# Editing a minibinder against a DUF2513 protein

The target is a DUF2513 domain-containing protein from Bacillota.

Target sequence: MSVTKENLDRVLAYLPYFQDQETEKFEVSSVSMAGPYIYAEQVVKFLKTLHEEGLIIDFDWHGWGQESIRYFTDRELIESADLETVQKLFSTIVKAEKITNGVLAEMITKGVIVDLLLRLSQLRNEMQKG

Starting minibinder sequence: NDNEAEDDANWGLFLLQLSMLLAVGMDDPTEEELRRFRRDLRGLVASQSDRRAEALLEAALQSVRKLGMDPRVYRTIAEVRREHRARVAAQ

Every structure and binding outcome here comes from prediction, and none has been measured.

## 1. L22V

L22, in the binder's first helix, rests against target I99. Does L22V strengthen, weaken or preserve binding?

It weakens it greatly, by this prediction, and the parent sequence stays. Valine still reaches target I99, but it is shorter and less suited to a helix, so it may cover that greasy side chain less well or unsettle the binder's backbone.

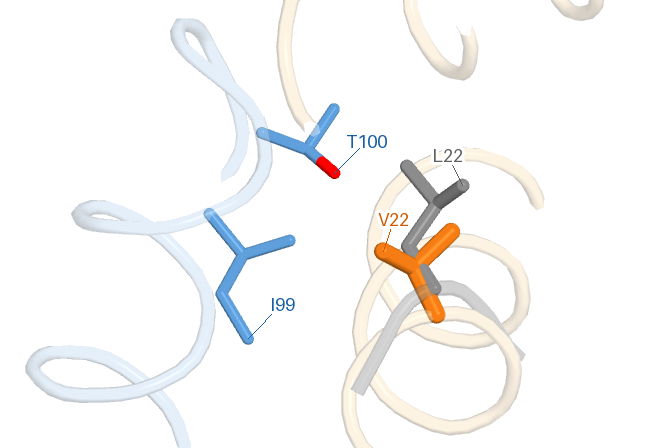
L22V, with the old side chain in gray, the new one in orange, and target I99 and T100 in blue. Dashes in these pictures mark polar contacts in a single prediction; the description keeps to bonds found in a majority of the models.

## 2. S19Q and A55Y

Binder S19 sits against target A96 and I99, hydrogen bonding to the A96 backbone and to T100. Binder A55, in helix 3, grazes target S32 and A34. Is binding up, down or flat after S19Q and A55Y?

Predicted binding is far down, and both edits are dropped. The mutant cannot be placed reliably on the target. Glutamine may be too long for serine's niche, although the tyrosine could share the blame.

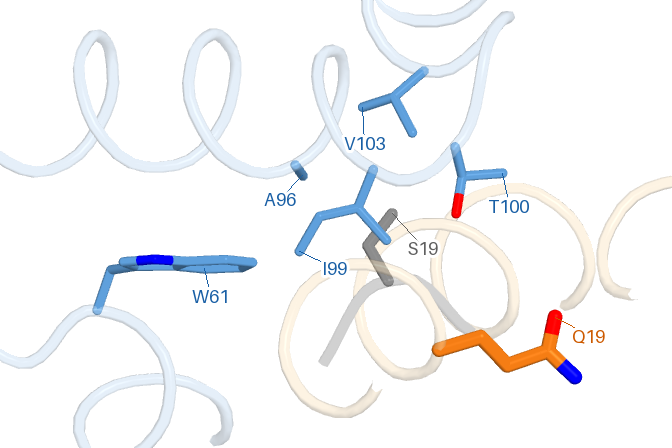
S19Q laid onto the parent's pose, among target W61, A96, I99, T100 and V103.

## 3. L18F

Binder L18, in helix 1, only brushes target T100. How should the L18F mutant rank against the parent sequence?

Far below it in predicted binding, so leucine stays. Phenylalanine makes the same glancing contact, which leaves the size of the loss unexplained.

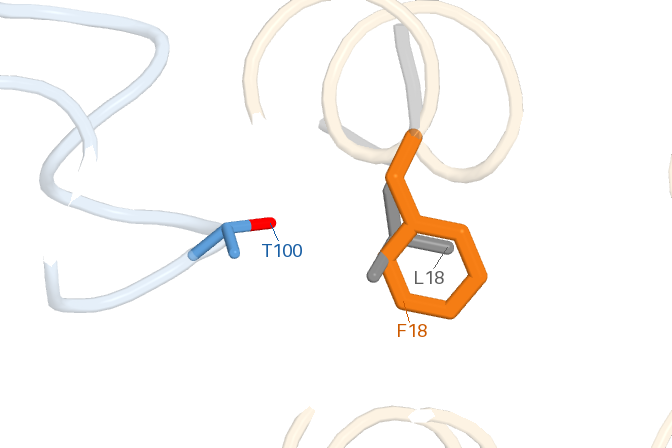
L18F beside target T100.

## 4. S63N

From helix 3, binder S63 hydrogen bonds to the backbone of target I99. Is S63N likely to strengthen binding, weaken it or leave it alone?

It is predicted to weaken it sharply and is not kept. Asparagine retains the bond and also leans on target I99, while binder M20 picks up target I69. Nothing in these contacts signals a loss, but perhaps the larger amide fits awkwardly so close to the target's backbone.

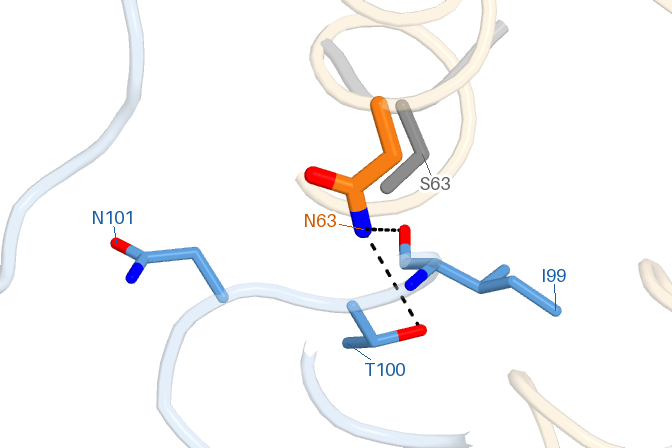
S63N next to target I99, T100 and N101.

## 5. S19A and A53G

Binder S19 hydrogen bonds to target A96 and T100, while binder A53, in helix 3, has no lasting contact with the target. Up, down or flat: where does binding go with S19A and A53G?

Up, in the prediction, and this mutant becomes the parent sequence. A19 gives up the hydroxyl's bonds but still nestles against target A96 and I99, and its backbone bonds to T100. Binder M20 trades target W61 for I69, and binder A9 loses a backbone bond to target K110. A small nonpolar group plausibly suits this largely hydrophobic niche, though the credit cannot be separated from A53G.

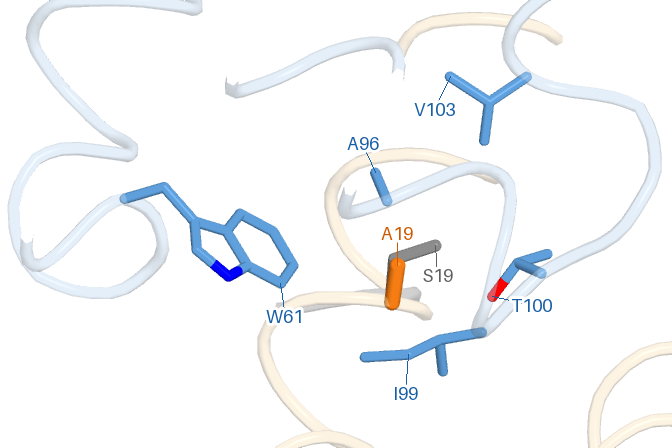
S19A among target W61, A96, I99, T100 and V103.

## 6. K66R

Binder K66, in helix 3, has no consistent partner on the target. Where does K66R rank against the parent sequence?

Above it in predicted binding, so the edit is carried forward. Arginine hydrogen bonds to the backbone of target K98 and I99, and the bond from binder A9 to target K110 returns. Target K98 and I99 end a helix, where carbonyl oxygens tend to be exposed. Arginine's broad head can probably bridge them better than lysine's single amino group.

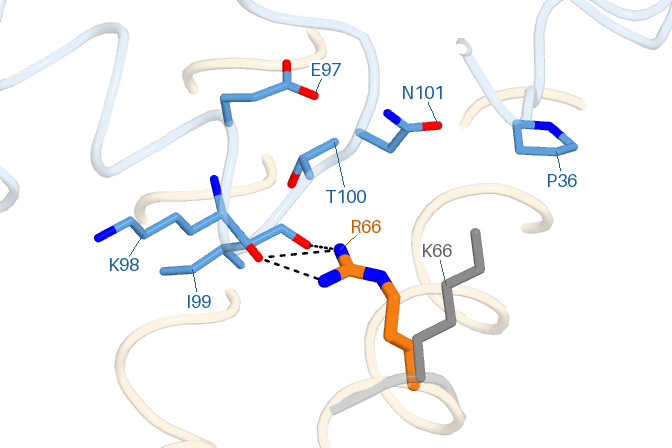
K66R with target P36 and the stretch from E97 to N101.

## 7. E6A

Binder E6, early in helix 1, makes no regular contact with the target. Does E6A strengthen, weaken or preserve binding?

It preserves it, by this estimate, and the parent sequence is unchanged. Alanine finds no partner either, suggesting that this charge matters little to the interface.

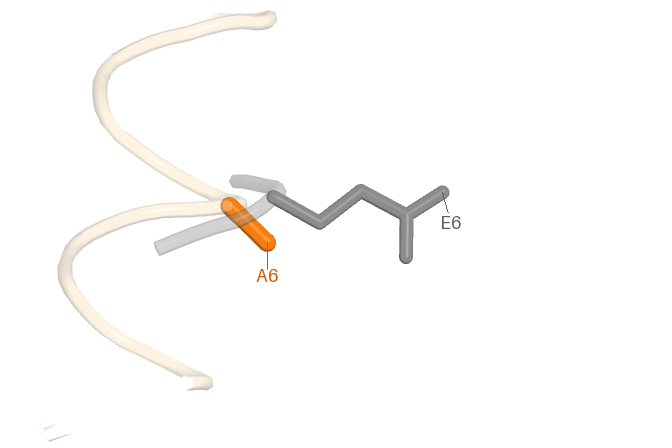
E6A, with no target residue near enough to draw.

## 8. L16Y and M69I

Binder L16, in helix 1, lies against target F72, and the binder's loop residue M69 skims target I99. Is binding up, down or flat after L16Y and M69I?

Down, as modelled, so neither edit stays. Tyrosine hydrogen bonds to target S68 and T92 and contacts I69, F72 and A96. Binder L13 shifts from target F72 to I69 and T73, and the new isoleucine has no steady hold on the target. Burying a bulkier, more polar group may cost more than its bonds repay, but M69I could also contribute.

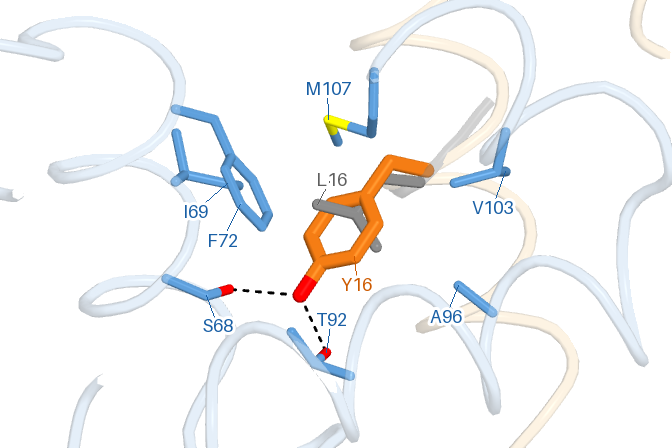
L16Y among target residues including S68, I69, F72, T92 and A96.

## 9. A19N

Binder A19 fits against target A96 and I99, with a backbone bond to T100. How does A19N rank against the parent sequence?

Far below it in predicted binding, and alanine stays. No dependable bound arrangement emerges. With serine tolerated and the glutamine mutant also faring badly, this single edit suggests that the site has room only for a small side chain.

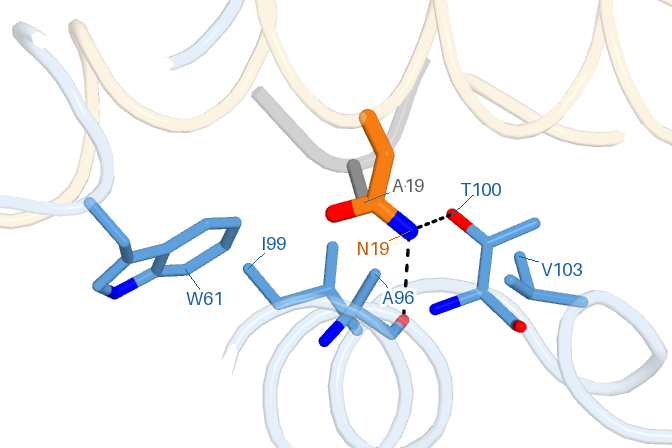
A19N with target W61, A96, I99, T100 and V103.

## 10. L13A, A55L and S63W

Binder L13, in helix 1, contacts target F72, binder A55 grazes target A34, and binder S63 bonds to the target's I99 backbone. Do L13A, A55L and S63W strengthen, weaken or preserve binding?

They weaken it severely, by this prediction, and all are discarded. The binder's placement becomes too uncertain to read contacts from. Tryptophan is a natural suspect, since even asparagine does poorly at that position, but the edits are not separated here.

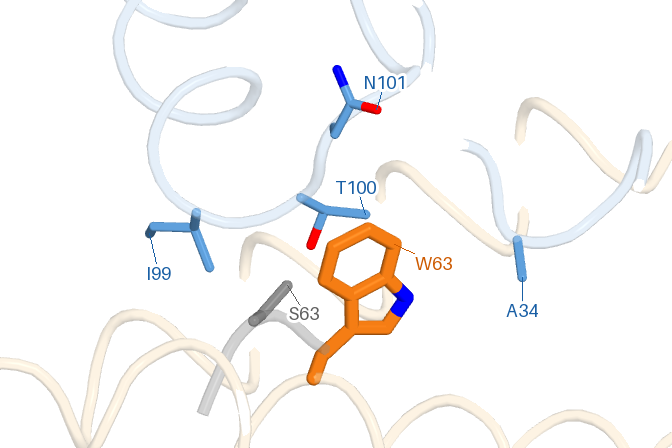
S63W with target A34, I99, T100 and N101.

## 11. Q62H and L67F

In the binder's third helix, Q62 lightly touches target A34 and G35, and L67 presses against target I99. Up, down or flat: what follows Q62H and L67F?

Computed binding is far down, so the parent sequence stands. Histidine makes no sustained contact. Phenylalanine meets target K98 and I99, but binder R66 loses its bond to the I99 backbone. The ring may crowd the neighboring arginine, although Q62H could matter too.

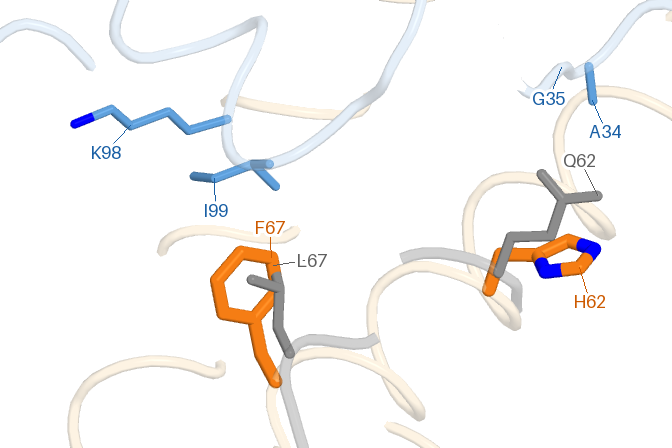
L67F and Q62H with target A34, G35, K98 and I99.

## 12. A55Q

Binder A55 just reaches target A34. Where should A55Q rank against the parent sequence?

About level in predicted binding, and it is not adopted. Glutamine brushes target M33 and A34, while binder R52 loses its contact with M33. This position appears to lie on the rim, with room for a flexible polar side chain.

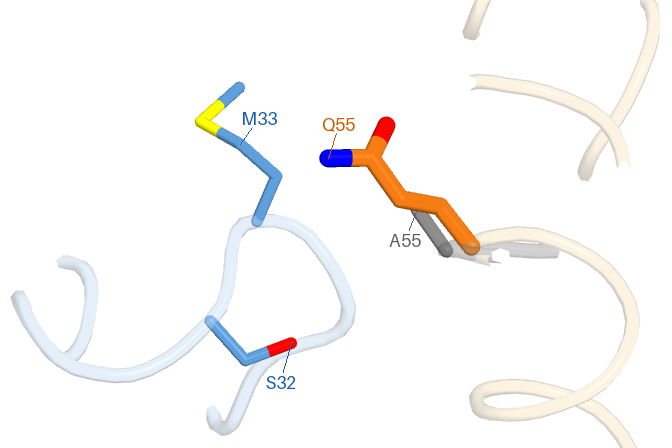
A55Q near target S32 and M33.

## 13. M20K

Binder M20, in helix 1, stretches across target H62, G65 and I69. Does M20K strengthen, weaken or preserve binding?

It weakens it, by this estimate, so methionine stays. Lysine contacts target W61, H62 and G65 but lets go of I69. Its charged tip is probably a poor substitute for methionine beside that hydrophobic side chain.

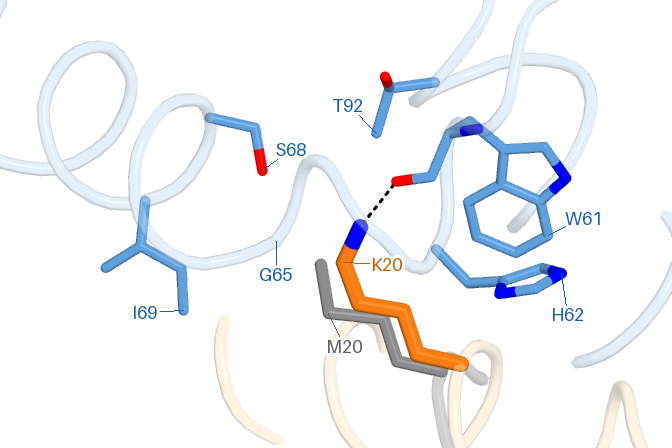
M20K among target residues including W61, H62, G65 and I69.

## 14. R81Q

Binder R81, in helix 4, has no persistent contact with the target. Is binding up, down or flat after R81Q?

Flat, as predicted, and the parent sequence stays. Glutamine does not engage the target either, which probably explains why removing the charge does so little.

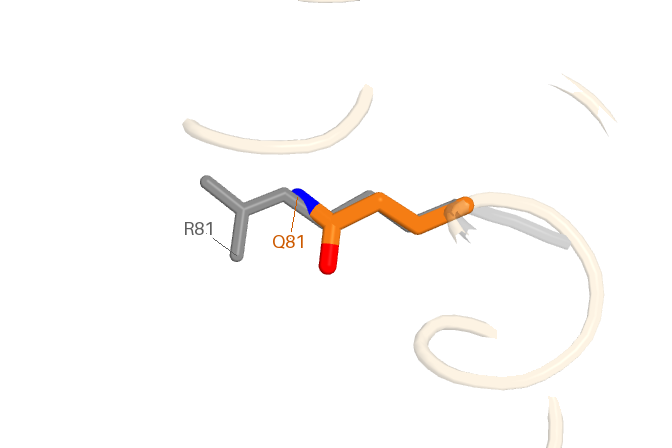
R81Q, with no target residue close enough to show.

## 15. G25L, E33Q and D50P

Binder G25, E33 and D50 lie in helices 1, 2 and 3 respectively, and none holds a contact with the target. How does a mutant with G25L, E33Q and D50P rank against the parent sequence?

Above it in predicted binding, and all three edits join the parent sequence. The new residues also stay off the target, yet binder W11 gains a hydrogen bond to target Y37, binder A23 meets target W61, and binder L13 eases away from target F72.

The benefit is presumably indirect. Leucine favors a helix more than glycine does, and proline can suit a helix's start, so the binder may hold its shape better. No single edit can be credited.

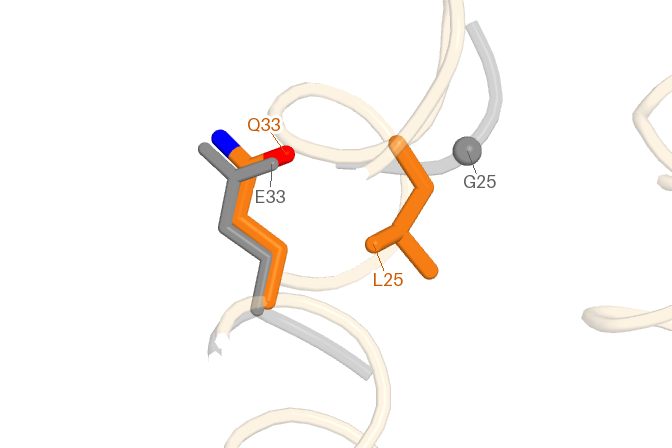
G25L and E33Q, with no target residue within drawing range.

## 16. R52E

Binder R52, in helix 3, lies along target M33. Does reversing its charge with R52E strengthen, weaken or preserve binding?

It preserves it, by this prediction, and arginine is retained. Glutamate still meets target M33, while binder L15, L18 and A19 reshuffle their contacts with target T100. The methionine likely feels mainly the carbon stem that both side chains offer.

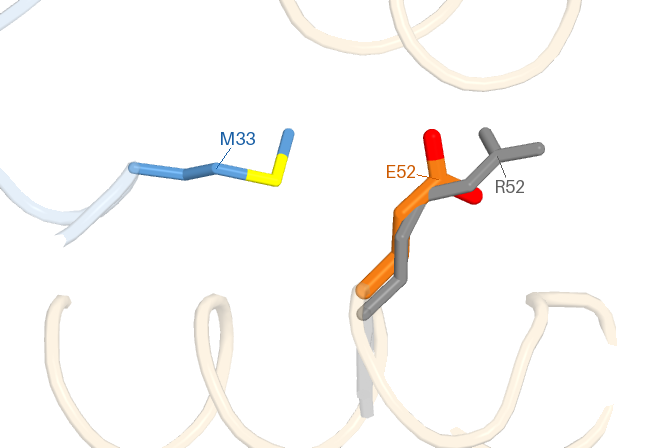
R52E beside target M33.

## 17. L15H and M20W

In the binder's first helix, L15 rests on target T100 and G102, and M20 spans target H62, G65 and I69. Up, down or flat: how does binding respond to L15H and M20W?

Predicted binding is down, and the pair is set aside. Histidine hydrogen bonds to target E106 and contacts Y37, T100 and V103. Tryptophan keeps methionine's partners, adds target Q66 and hydrogen bonds to H62. However, binder W11 loses its bond to target Y37, and binder Q17 leaves target I69. The new rings may win their contacts at their neighbors' expense, with either or both responsible.

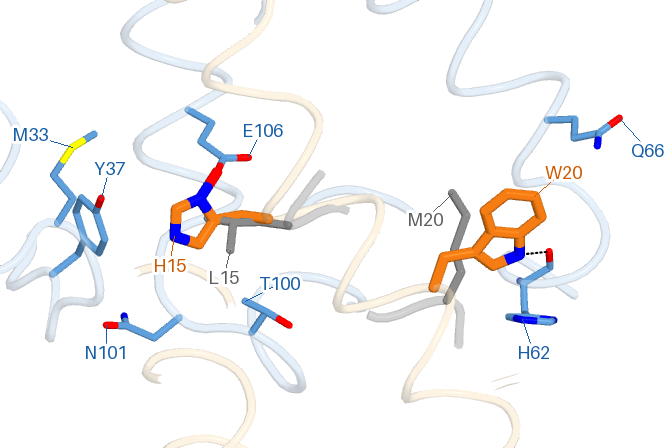
L15H and M20W with target residues including Y37, H62, Q66, T100 and E106.

## 18. L13A and L16R

Binder L13 now only skims target F72, T73 and K110, while binder L16 still leans on F72. Where do L13A and L16R put the mutant relative to the parent sequence?

Far below it in modelled binding, so both leucines stay. Alanine falls short of the target. Arginine contacts target F72 and V103 but brings its positive charge close to K110. Binder Q17 and M20 both lose target I69, and M20 also loses target H62. Repulsion and a charge on a hydrophobic patch are plausible causes, though L13A may add to the damage.

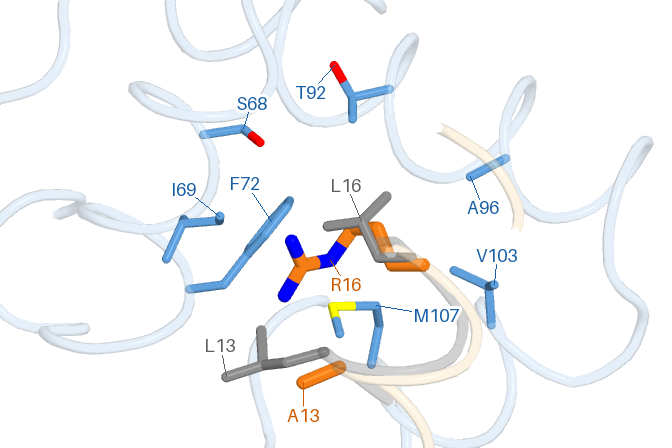
L16R and L13A with target residues including I69, F72, V103 and M107.

## 19. G43A, A60G and G68E

Binder G43 in helix 2, A60 in helix 3 and G68 in a loop all lack a regular target partner. Do G43A, A60G and G68E strengthen, weaken or preserve binding?

They preserve it, by this estimate, and are not carried forward. None of the replacements engages the target, so their effects are probably small or cancel out.

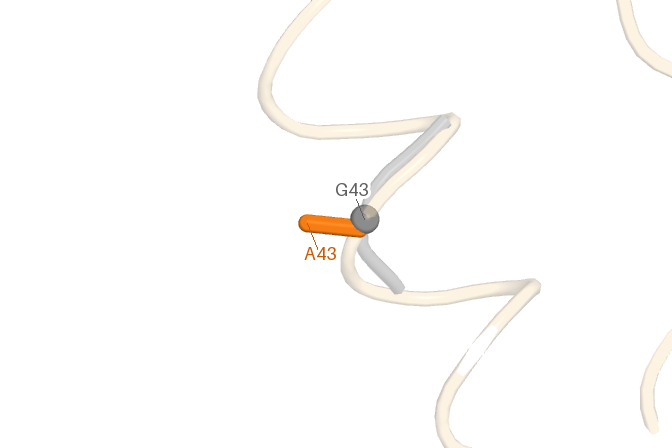
G43A, with no target residue near enough to appear.

## What this target wants from a binder

The best design carries S19A, G25L, E33Q, D50P, A53G and K66R. Its predicted binding ranks far above the starting design's, and its interface is modelled with confidence.

Final sequence: NDNEAEDDANWGLFLLQLAMLLAVLMDDPTEEQLRRFRRDLRGLVASQSPRRGEALLEAALQSVRRLGMDPRVYRTIAEVRREHRARVAAQ

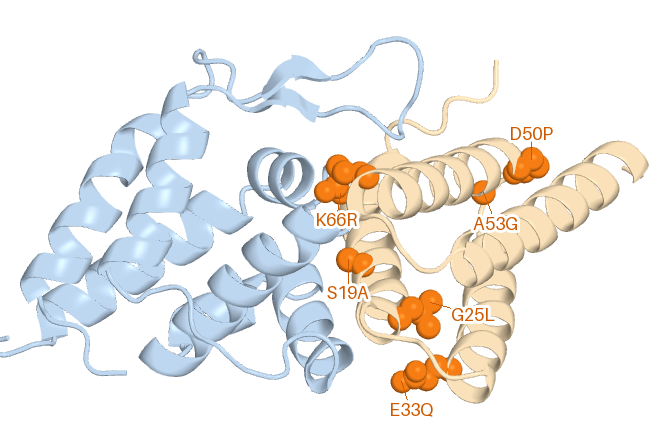
The final complex, with the target in pale blue, the binder in pale orange, and side chains that differ from the start as orange spheres.

The predictions favor a close fit around target A96 to T100. On binder helix 1, that means a small residue such as alanine at 19 and leucines at 18 and 22. On helix 3, it means serine at 63 and arginine at 66 to hydrogen bond to the target's backbone, with L67 against target I99. K66R is the only gain traced to a single edit.

Along the target's W61 to F72 surface, the favored binder side chains are mostly nonpolar: L16, M20 and A23, joined by Q17. Elsewhere, binder L15 covers target T100 and G102, and binder W11 contacts target M33 and E106 while bonding to Y37. Binder positions 6, 52, 55 and 81 each tolerate a substitution, and edits away from the interface can help.

The predictions disfavor larger residues at binder 19 and 63, phenylalanine at 18, valine at 22 and lysine at 20. Mutants with rings at 15, 16, 20 or 67, or arginine at 16, also rank lower, though each carries another edit. Several of these add contacts and still lose ground, so the predictions appear to favor a side chain that matches the size and polarity of its site over one that simply touches more of the target.